Engineer: The target is a barstar (barnase inhibitor) domain-containing protein, possibly just one domain: MTGLTRWPGRYTDRHGTEEIVFETDGRELIRTTIRGVAFEGDMMDDLGALGGEPPELPFSFFDGGLCSCLLEWEVPLPVDVAGDGVRPGVLHCALRMGDPAGPGRGPDAQTLSAALRLDGHEYHVVDGPGDLEHALHALQRELPRAARLRACVACAWSDYHPAGSPMMAGLACFRDAKDLYRRVDGKHGPHGIFAVWHAQTELVQETWLCEEFEHRTSDHGYRGPFPYRGSL

The starting binder is a nanobody: EVQLQASGGGLVQPGGSLRLSCAASGITSKYTVISWYRQAPGKQREVVATISRRSRTYYQDSVEGRFTISRDMAKNTVYLQMNSLKPEDTAVYFCNALDLRNPTLDYWGQGTQVTVSS

Structure prediction before any mutation:
Amino acid sequence: MTGLTRWPGRYTDRHGTEEIVFETDGRELIRTTIRGVAFEGDMMDDLGALGGEPPELPFSFFDGGLCSCLLEWEVPLPVDVAGDGVRPGVLHCALRMGDPAGPGRGPDAQTLSAALRLDGHEYHVVDGPGDLEHALHALQRELPRAARLRACVACAWSDYHPAGSPMMAGLACFRDAKDLYRRVDGKHGPHGIFAVWHAQTELVQETWLCEEFEHRTSDHGYRGPFPYRGSL
Amino acid sequence: EVQLQASGGGLVQPGGSLRLSCAASGITSKYTVISWYRQAPGKQREVVATISRRSRTYYQDSVEGRFTISRDMAKNTVYLQMNSLKPEDTAVYFCNALDLRNPTLDYWGQGTQVTVSS
């Protein structure tokens, strides 16, 4: 398991609560064990049981992904504080997924709550859309003006495919194609995100961080600035 | 092998409706998104709408509110419902499958002609 990071976590459904551990590479792998069953996926809202769905244990699935539950995890989230350098933060996430919504539809609800602990203070994002993109934009707005999240979601070189999932490993890093990516000015045309998607280096988690991190300070790309200007 | 079969094109009056179908087989990656593209004569191919495995959708600004992309998972088929059609929508429409994780896996179906004329 060389190179995997461990996150303390918790699983809750109608049958009870279990303390669990998530293992991740910050990119395309998330794994855990729940009630003796191994789960794996690349997004927290799409964890599948290894070896198929166990018939004797009551889990709920949509399209092979775990649902009808609450998943909680804690992840390191560094913060740049002007004049003070990088401060360690810890982000607590709580993802609630509802029941399957019918044929061809995902869970009937998905909400994400987040809380950042930083220097003895706690900053909360109250229930919004059930994704990390929106939660982390809202969180950045709640922080003191001098404090900036230091993670791939806030990076100058990352962006979403418009149909990509904004929930762990839905974010592409363009660190090996910075000149091409810098020219992206929206969705369409030769400088649109659709046209340049092939130049990605890899998919990364929103809360991940690498040595080439640079703060996003302009509104280039498909997604624009971090945090969003104006309303979310 | 990935195969995409687009159908449902035709001639329609302005304000009319058409439904395109993309029958998709051989897709094994959960990272695959299905997109409709269109190409009018003398123009570059452009994305119209995209749908992911978990039914997250995207629409080009010029079609939003008029077009709806959807999928039938039992039939492995993606639909484009096109309402309130305009002459500007006249194009060959193509179905595309792109693996968001491994974007060299980029597959195209044959096009279907949509013509909107009075």

How does it sit, numbering each chain sequentially rather than by an antibody scheme?

Analyst: Every structure and effect here comes from computed prediction, not measurement. Binder K30, Y31, R53 and R54 face an acidic patch formed by target D42, D45, D46 and D63. CDR2 also lies along target P162 to P166 and, with the framework, reaches K187, H188 and F194. In CDR3, L100 and P103 settle around target W197 and H198, while R101 pairs with target E28.

Engineer: Binder R56 rests on target A163 and P166 and hydrogen-bonds to the G164 backbone; P103 touches target H198 and Q200. Is R56Y+P103M likely to harm binding?

Analyst: Yes, likely very harmful. No reliable pose emerges, so contacts cannot explain why. The starting design remains the baseline.

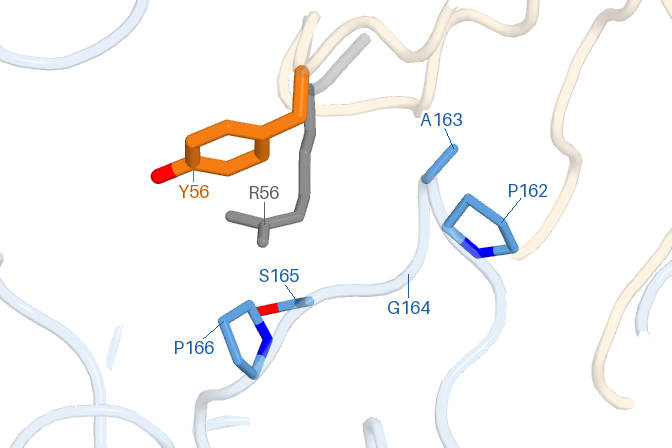
R56Y overlaid on the earlier pose near target P162 to P166, with the old side chain gray, the new orange and the target blue. Dashes in these pictures mark polar contacts in a single prediction; the text goes by what most predictions agree on, which may be fewer bonds.

Engineer: Binder R54 bonds to target D46 and the D45 backbone; R101 meets target E28 and L203. Does the binder attach better after R54M+R101Y?

Analyst: No, it is predicted to attach far less well, with no settled placement. Removing positive charges that face acidic residues may be responsible.

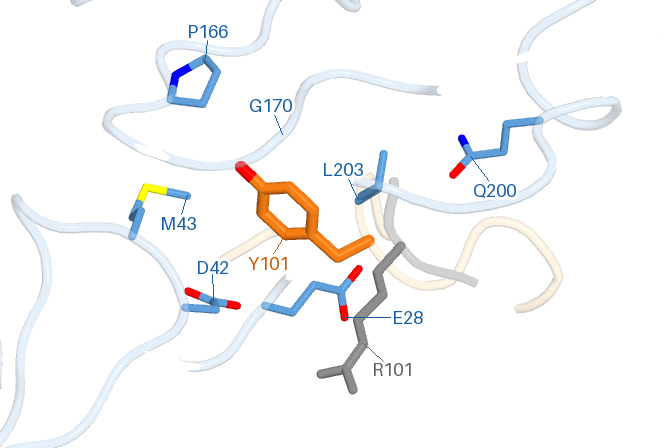
R101Y near target E28, D42 and L203.

Engineer: Binder R56 lies along target A163 to P166, and T57 grazes target P162. Would binding be better or worse after R56I+T57M?

Analyst: Much worse, by prediction. The pose is uncertain, and neither substitution can be blamed alone.

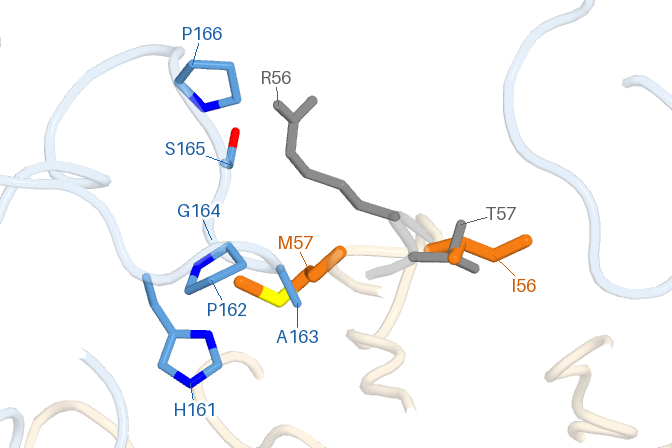
R56I+T57M overlaid on the earlier pose beside target H161 to P166.

Engineer: Binder Y31 hydrogen-bonds to target D42, and P103 sits against target H198 and Q200. Is Y31S+P103R likely to hurt binding?

Analyst: Yes, likely harmful. R103 adds hydrogen bonds with those same neighbors, but S31 hardly reaches D42, and binder L100 loses its backbone bond to target W197. The losses may outweigh the gains.

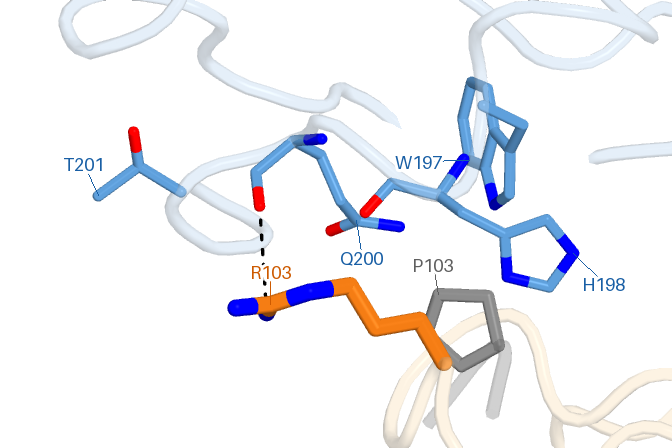
P103R beside target W197, H198 and Q200.

Engineer: Binder R54 holds target D45 and D46, and R56 bonds to target G164. Does R54P+R56K improve attachment?

Analyst: No, predicted attachment is weaker. P54 leans on target F62, while K56 only brushes the surface. Losing both arginines' polar contacts is a plausible cause.

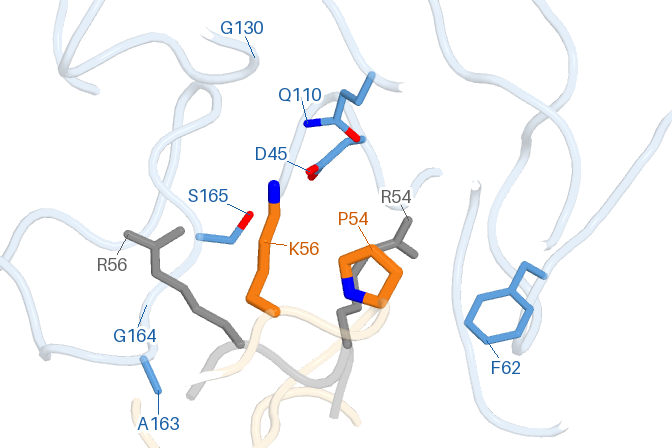
R54P+R56K near target D45, F62, A163 and S165.

Engineer: R54Y+Y59D replaces the same arginine at target D45 and D46, plus a tyrosine with no steady contact. Better or worse?

Analyst: Far worse, the prediction suggests, with no dependable pose. Lost attraction to the acidic patch could contribute, as could disturbing the nanobody itself.

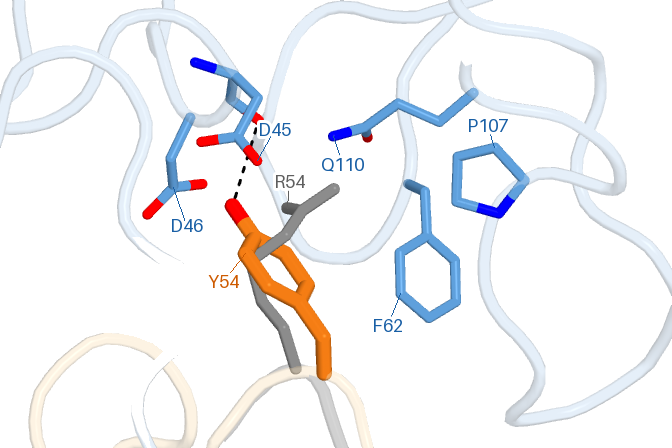
R54Y near target D45, D46 and F62.

Engineer: Binder R101 forms a salt bridge with target E28, and P103 contacts target H198 and Q200. Is R101F+P103V likely to be harmful?

Analyst: Yes, binding is expected to weaken. F101 touches target E28, D42, M43 and L203, and V103 keeps H198. The salt bridge goes, as do binder L100's backbone bonds to target W197 and Q200, and extra packing apparently cannot compensate.

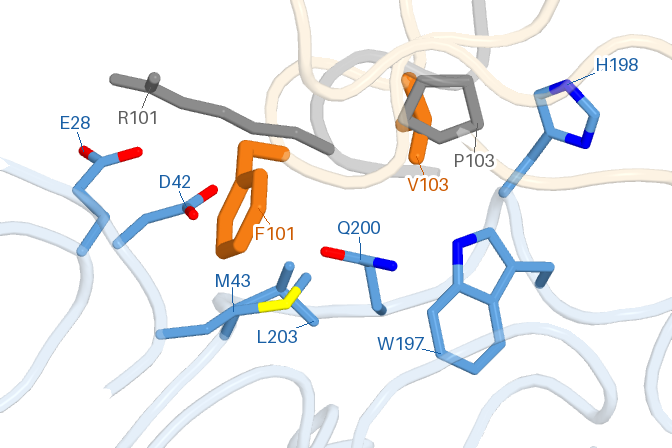
R101F+P103V among target E28, M43, H198 and L203.

Engineer: Binder Y31 bonds to target D42; L100 nestles against target H161 and W197. Does the binder attach better after Y31W+L100I?

Analyst: No, less well in the prediction. W31 keeps the bond and adds target A169 and L203, but I100 loses its W197 packing and backbone bond to target Q200. Isoleucine, branching nearer the backbone, may fit poorly.

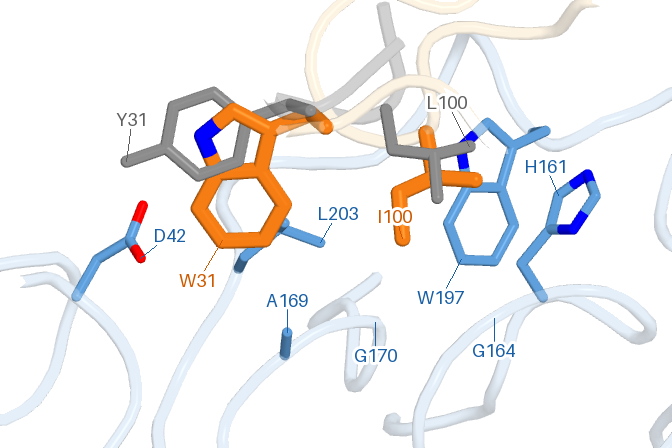
Y31W+L100I among target D42, H161, A169 and W197.

Engineer: Binder R54 pairs with target D46, while Y58 covers target P162, K187, H188 and F194. Would binding be better or worse after R54K+Y58T?

Analyst: Better, as modelled, and this becomes the baseline. K54 keeps the bond to target D45's backbone but not the salt bridge. T58 retains P162 and hydrogen-bonds to K187, as does binder Y59's backbone. The smaller side chain may give that lysine better access to polar partners.

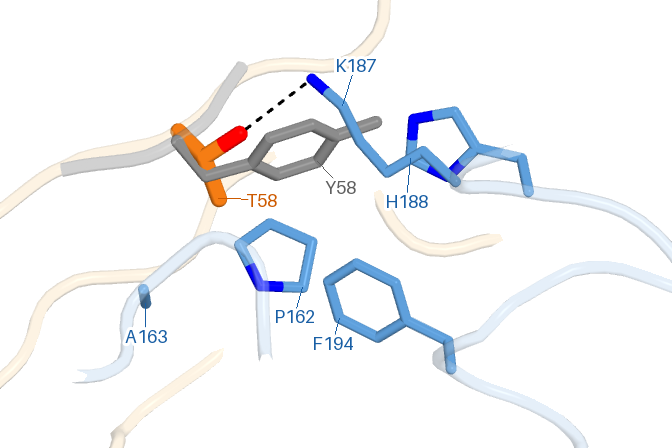
Y58T beside target P162, K187 and H188.

Engineer: Binder K30 pairs with target D46, and T58 bonds to target K187. Is K30R+T58D likely to harm binding?

Analyst: No, likely beneficial, and both substitutions are kept. R30 holds D46 and adds a bond to target D63's backbone. D58 forms a salt bridge with K187, hydrogen-bonds to target H188 and touches F194. Charge matching plausibly helps, though either substitution could dominate. Binder Y31 also trades its hydrogen bond with target D42 for one with G170.

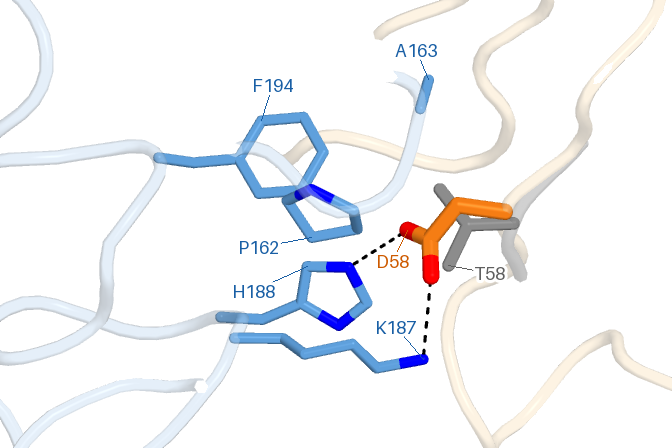
T58D beside target K187, H188 and F194.

Engineer: Binder Y31 now touches target M43, G170 and L203, and R56 rests on target G164. Does the binder attach better after Y31R+R56I?

Analyst: Yes, it is predicted to attach better, giving a new baseline. R31 forms a salt bridge with target D42 and bonds to the A169 backbone; I56 fits against target A163 and S165. Another positive charge probably suits the acidic patch. R56I also appeared in a losing step, so its partner substitution or surroundings seem to matter.

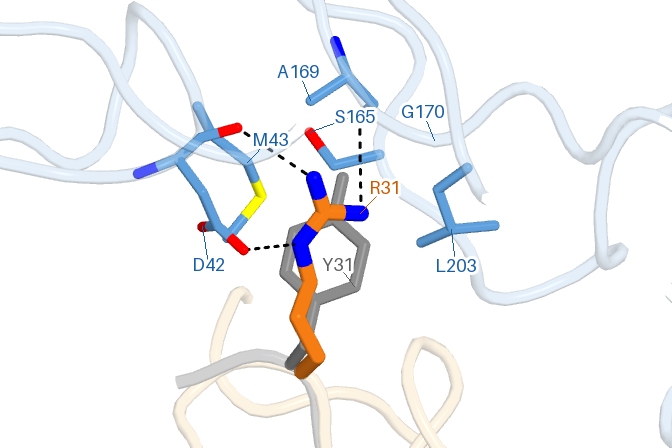
Y31R beside target D42, M43 and A169.

Engineer: R31K+I56L puts similar side chains at those contacts with target D42, A169, A163 and S165. Better or worse?

Analyst: Far worse in predicted binding, so the baseline stands. Both new residues keep those partners, while binder R30 and T50 lose packing against target D46 and F194, respectively. These small changes do not explain so large a drop.

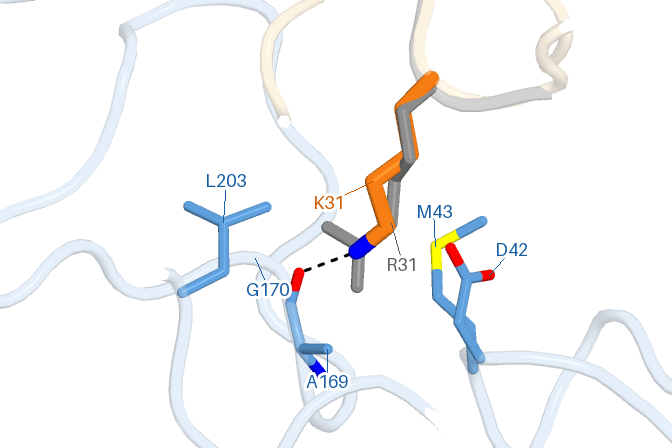
R31K beside target D42, A169 and L203.

Engineer: Binder D58 bonds to target K187 and H188, and L98 skims target W197. Is D58Y+L98R likely to damage binding?

Analyst: Yes, likely severely, and no trustworthy pose results. Losing the charge pair may hurt, but the starting design accommodates Y58, so the added arginine is also suspect.

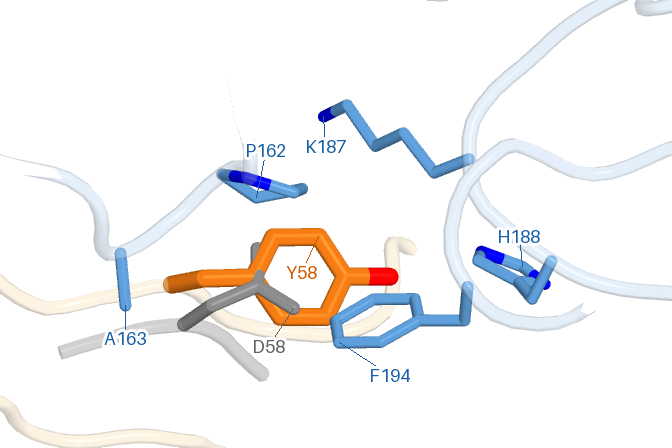
D58Y near target K187, H188 and F194.

Engineer: Binder S52 lightly contacts target A163, and I56 lies against target A163 and S165. Does S52L+I56R improve attachment?

Analyst: No, computed attachment is far weaker. L52 meets target G164, while R56 only grazes that loop. Binder K54, D58 and L100 lose hydrogen bonds to target D45, H188 and W197, respectively, suggesting that added bulk shifts the wider interface.

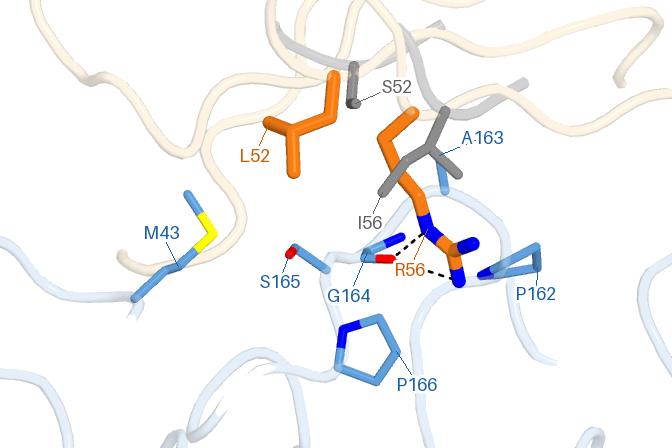
S52L+I56R along target P162 to P166.

Engineer: Binder R30 now pairs with target D46 and D63, and R101 with target E28 and D42. Would binding be better or worse after R30K+R101K?

Analyst: Neither, it is expected to be similar, and the baseline stays. K30 keeps the D46 salt bridge and K101 the D42 one. Positive charge may matter more here than arginine's shape.

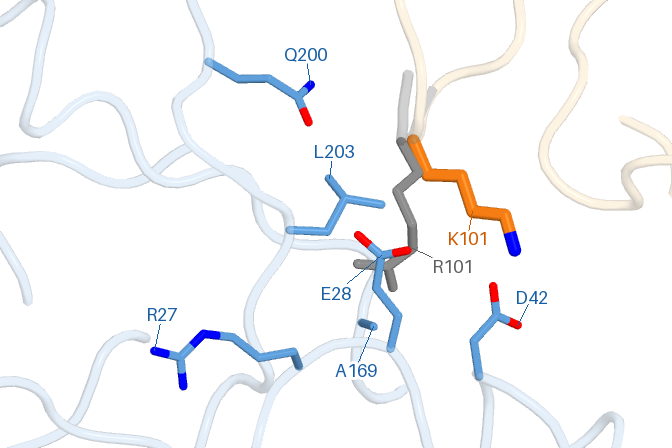
R101K near target E28, D42 and L203.

Engineer: Binder S55 has no stable contact, while R101 touches target E28, D42 and L203. Is S55D+R101K likely to harm binding?

Analyst: No, likely neutral, and it is not carried forward. D55 finds no steady partner either, which may be why it is tolerated. K101 again pairs with D42 and lies against E28 and L203.

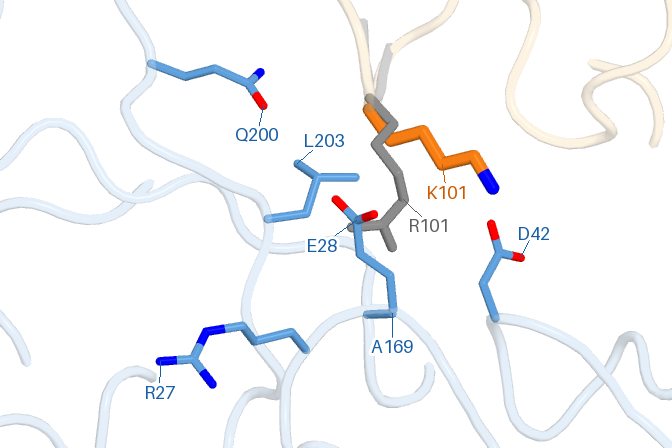
R101K with target E28, D42 and L203 around it.

Engineer: Binder K54 bonds to target D45's backbone; L100 sits against target H161 and W197. Does the binder attach better after K54H+L100D?

Analyst: No, it is predicted to attach far less well, and its placement is unresolved. Burying a carboxylate against aromatic rings could be costly, as could weakening the positive charge at binder position 54.

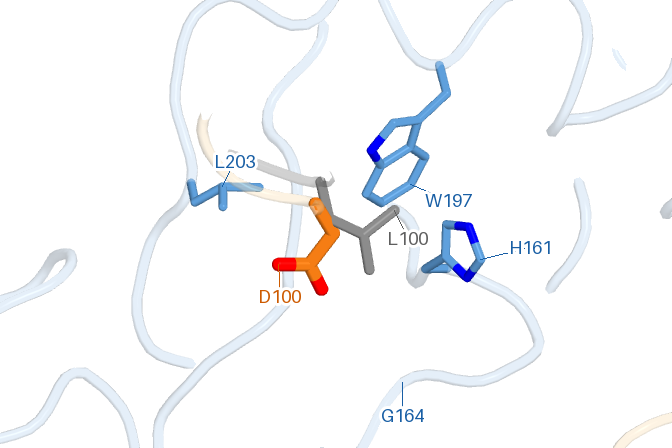
L100D near target H161, W197 and L203.

Engineer: Which design is best overall?

Analyst: The one carrying K30R+Y31R+R54K+R56I+Y58D, with a confident modelled interface and far better predicted binding than the start: EVQLQASGGGLVQPGGSLRLSCAASGITSRRTVISWYRQAPGKQREVVATISRKSITDYQDSVEGRFTISRDMAKNTVYLQMNSLKPEDTAVYFCNALDLRNPTLDYWGQGTQVTVSS

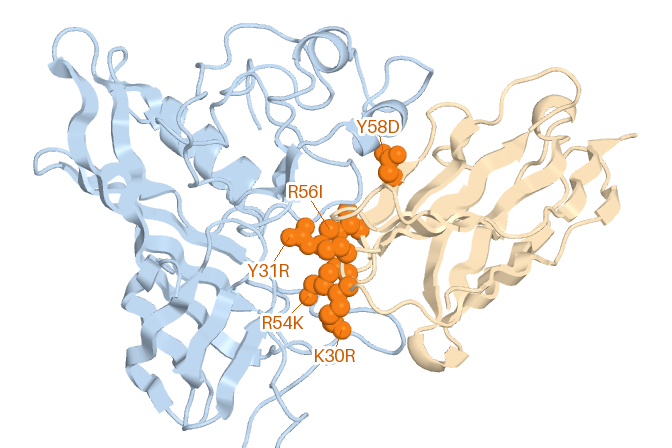
The final complex, with the target pale blue, the binder pale orange and side chains changed from the start as orange spheres.

Engineer: What does this target want from a binder?

Analyst: The predictions favor locally matched charges. Positive side chains at binder positions 30, 31, 53, 54, 71 and 101 face target E28, D42, D45, D46 and D63, while aspartate at 58 meets target K187 and H188. Lysine appears acceptable at 30 and 101, but arginine at 31 with isoleucine at 56 is strongly preferred over lysine with leucine.

They also favor nonpolar packing from binder I56 against target A163 and S165, V47 against target F194, and L100 and P103 around target W197, with L100's backbone bonds intact. They argue against removing positive charge at binder 54 or 101, crowding 52 and 56, or adding charge at 98 or 100. Since every step pairs substitutions, these single-position preferences remain inferences.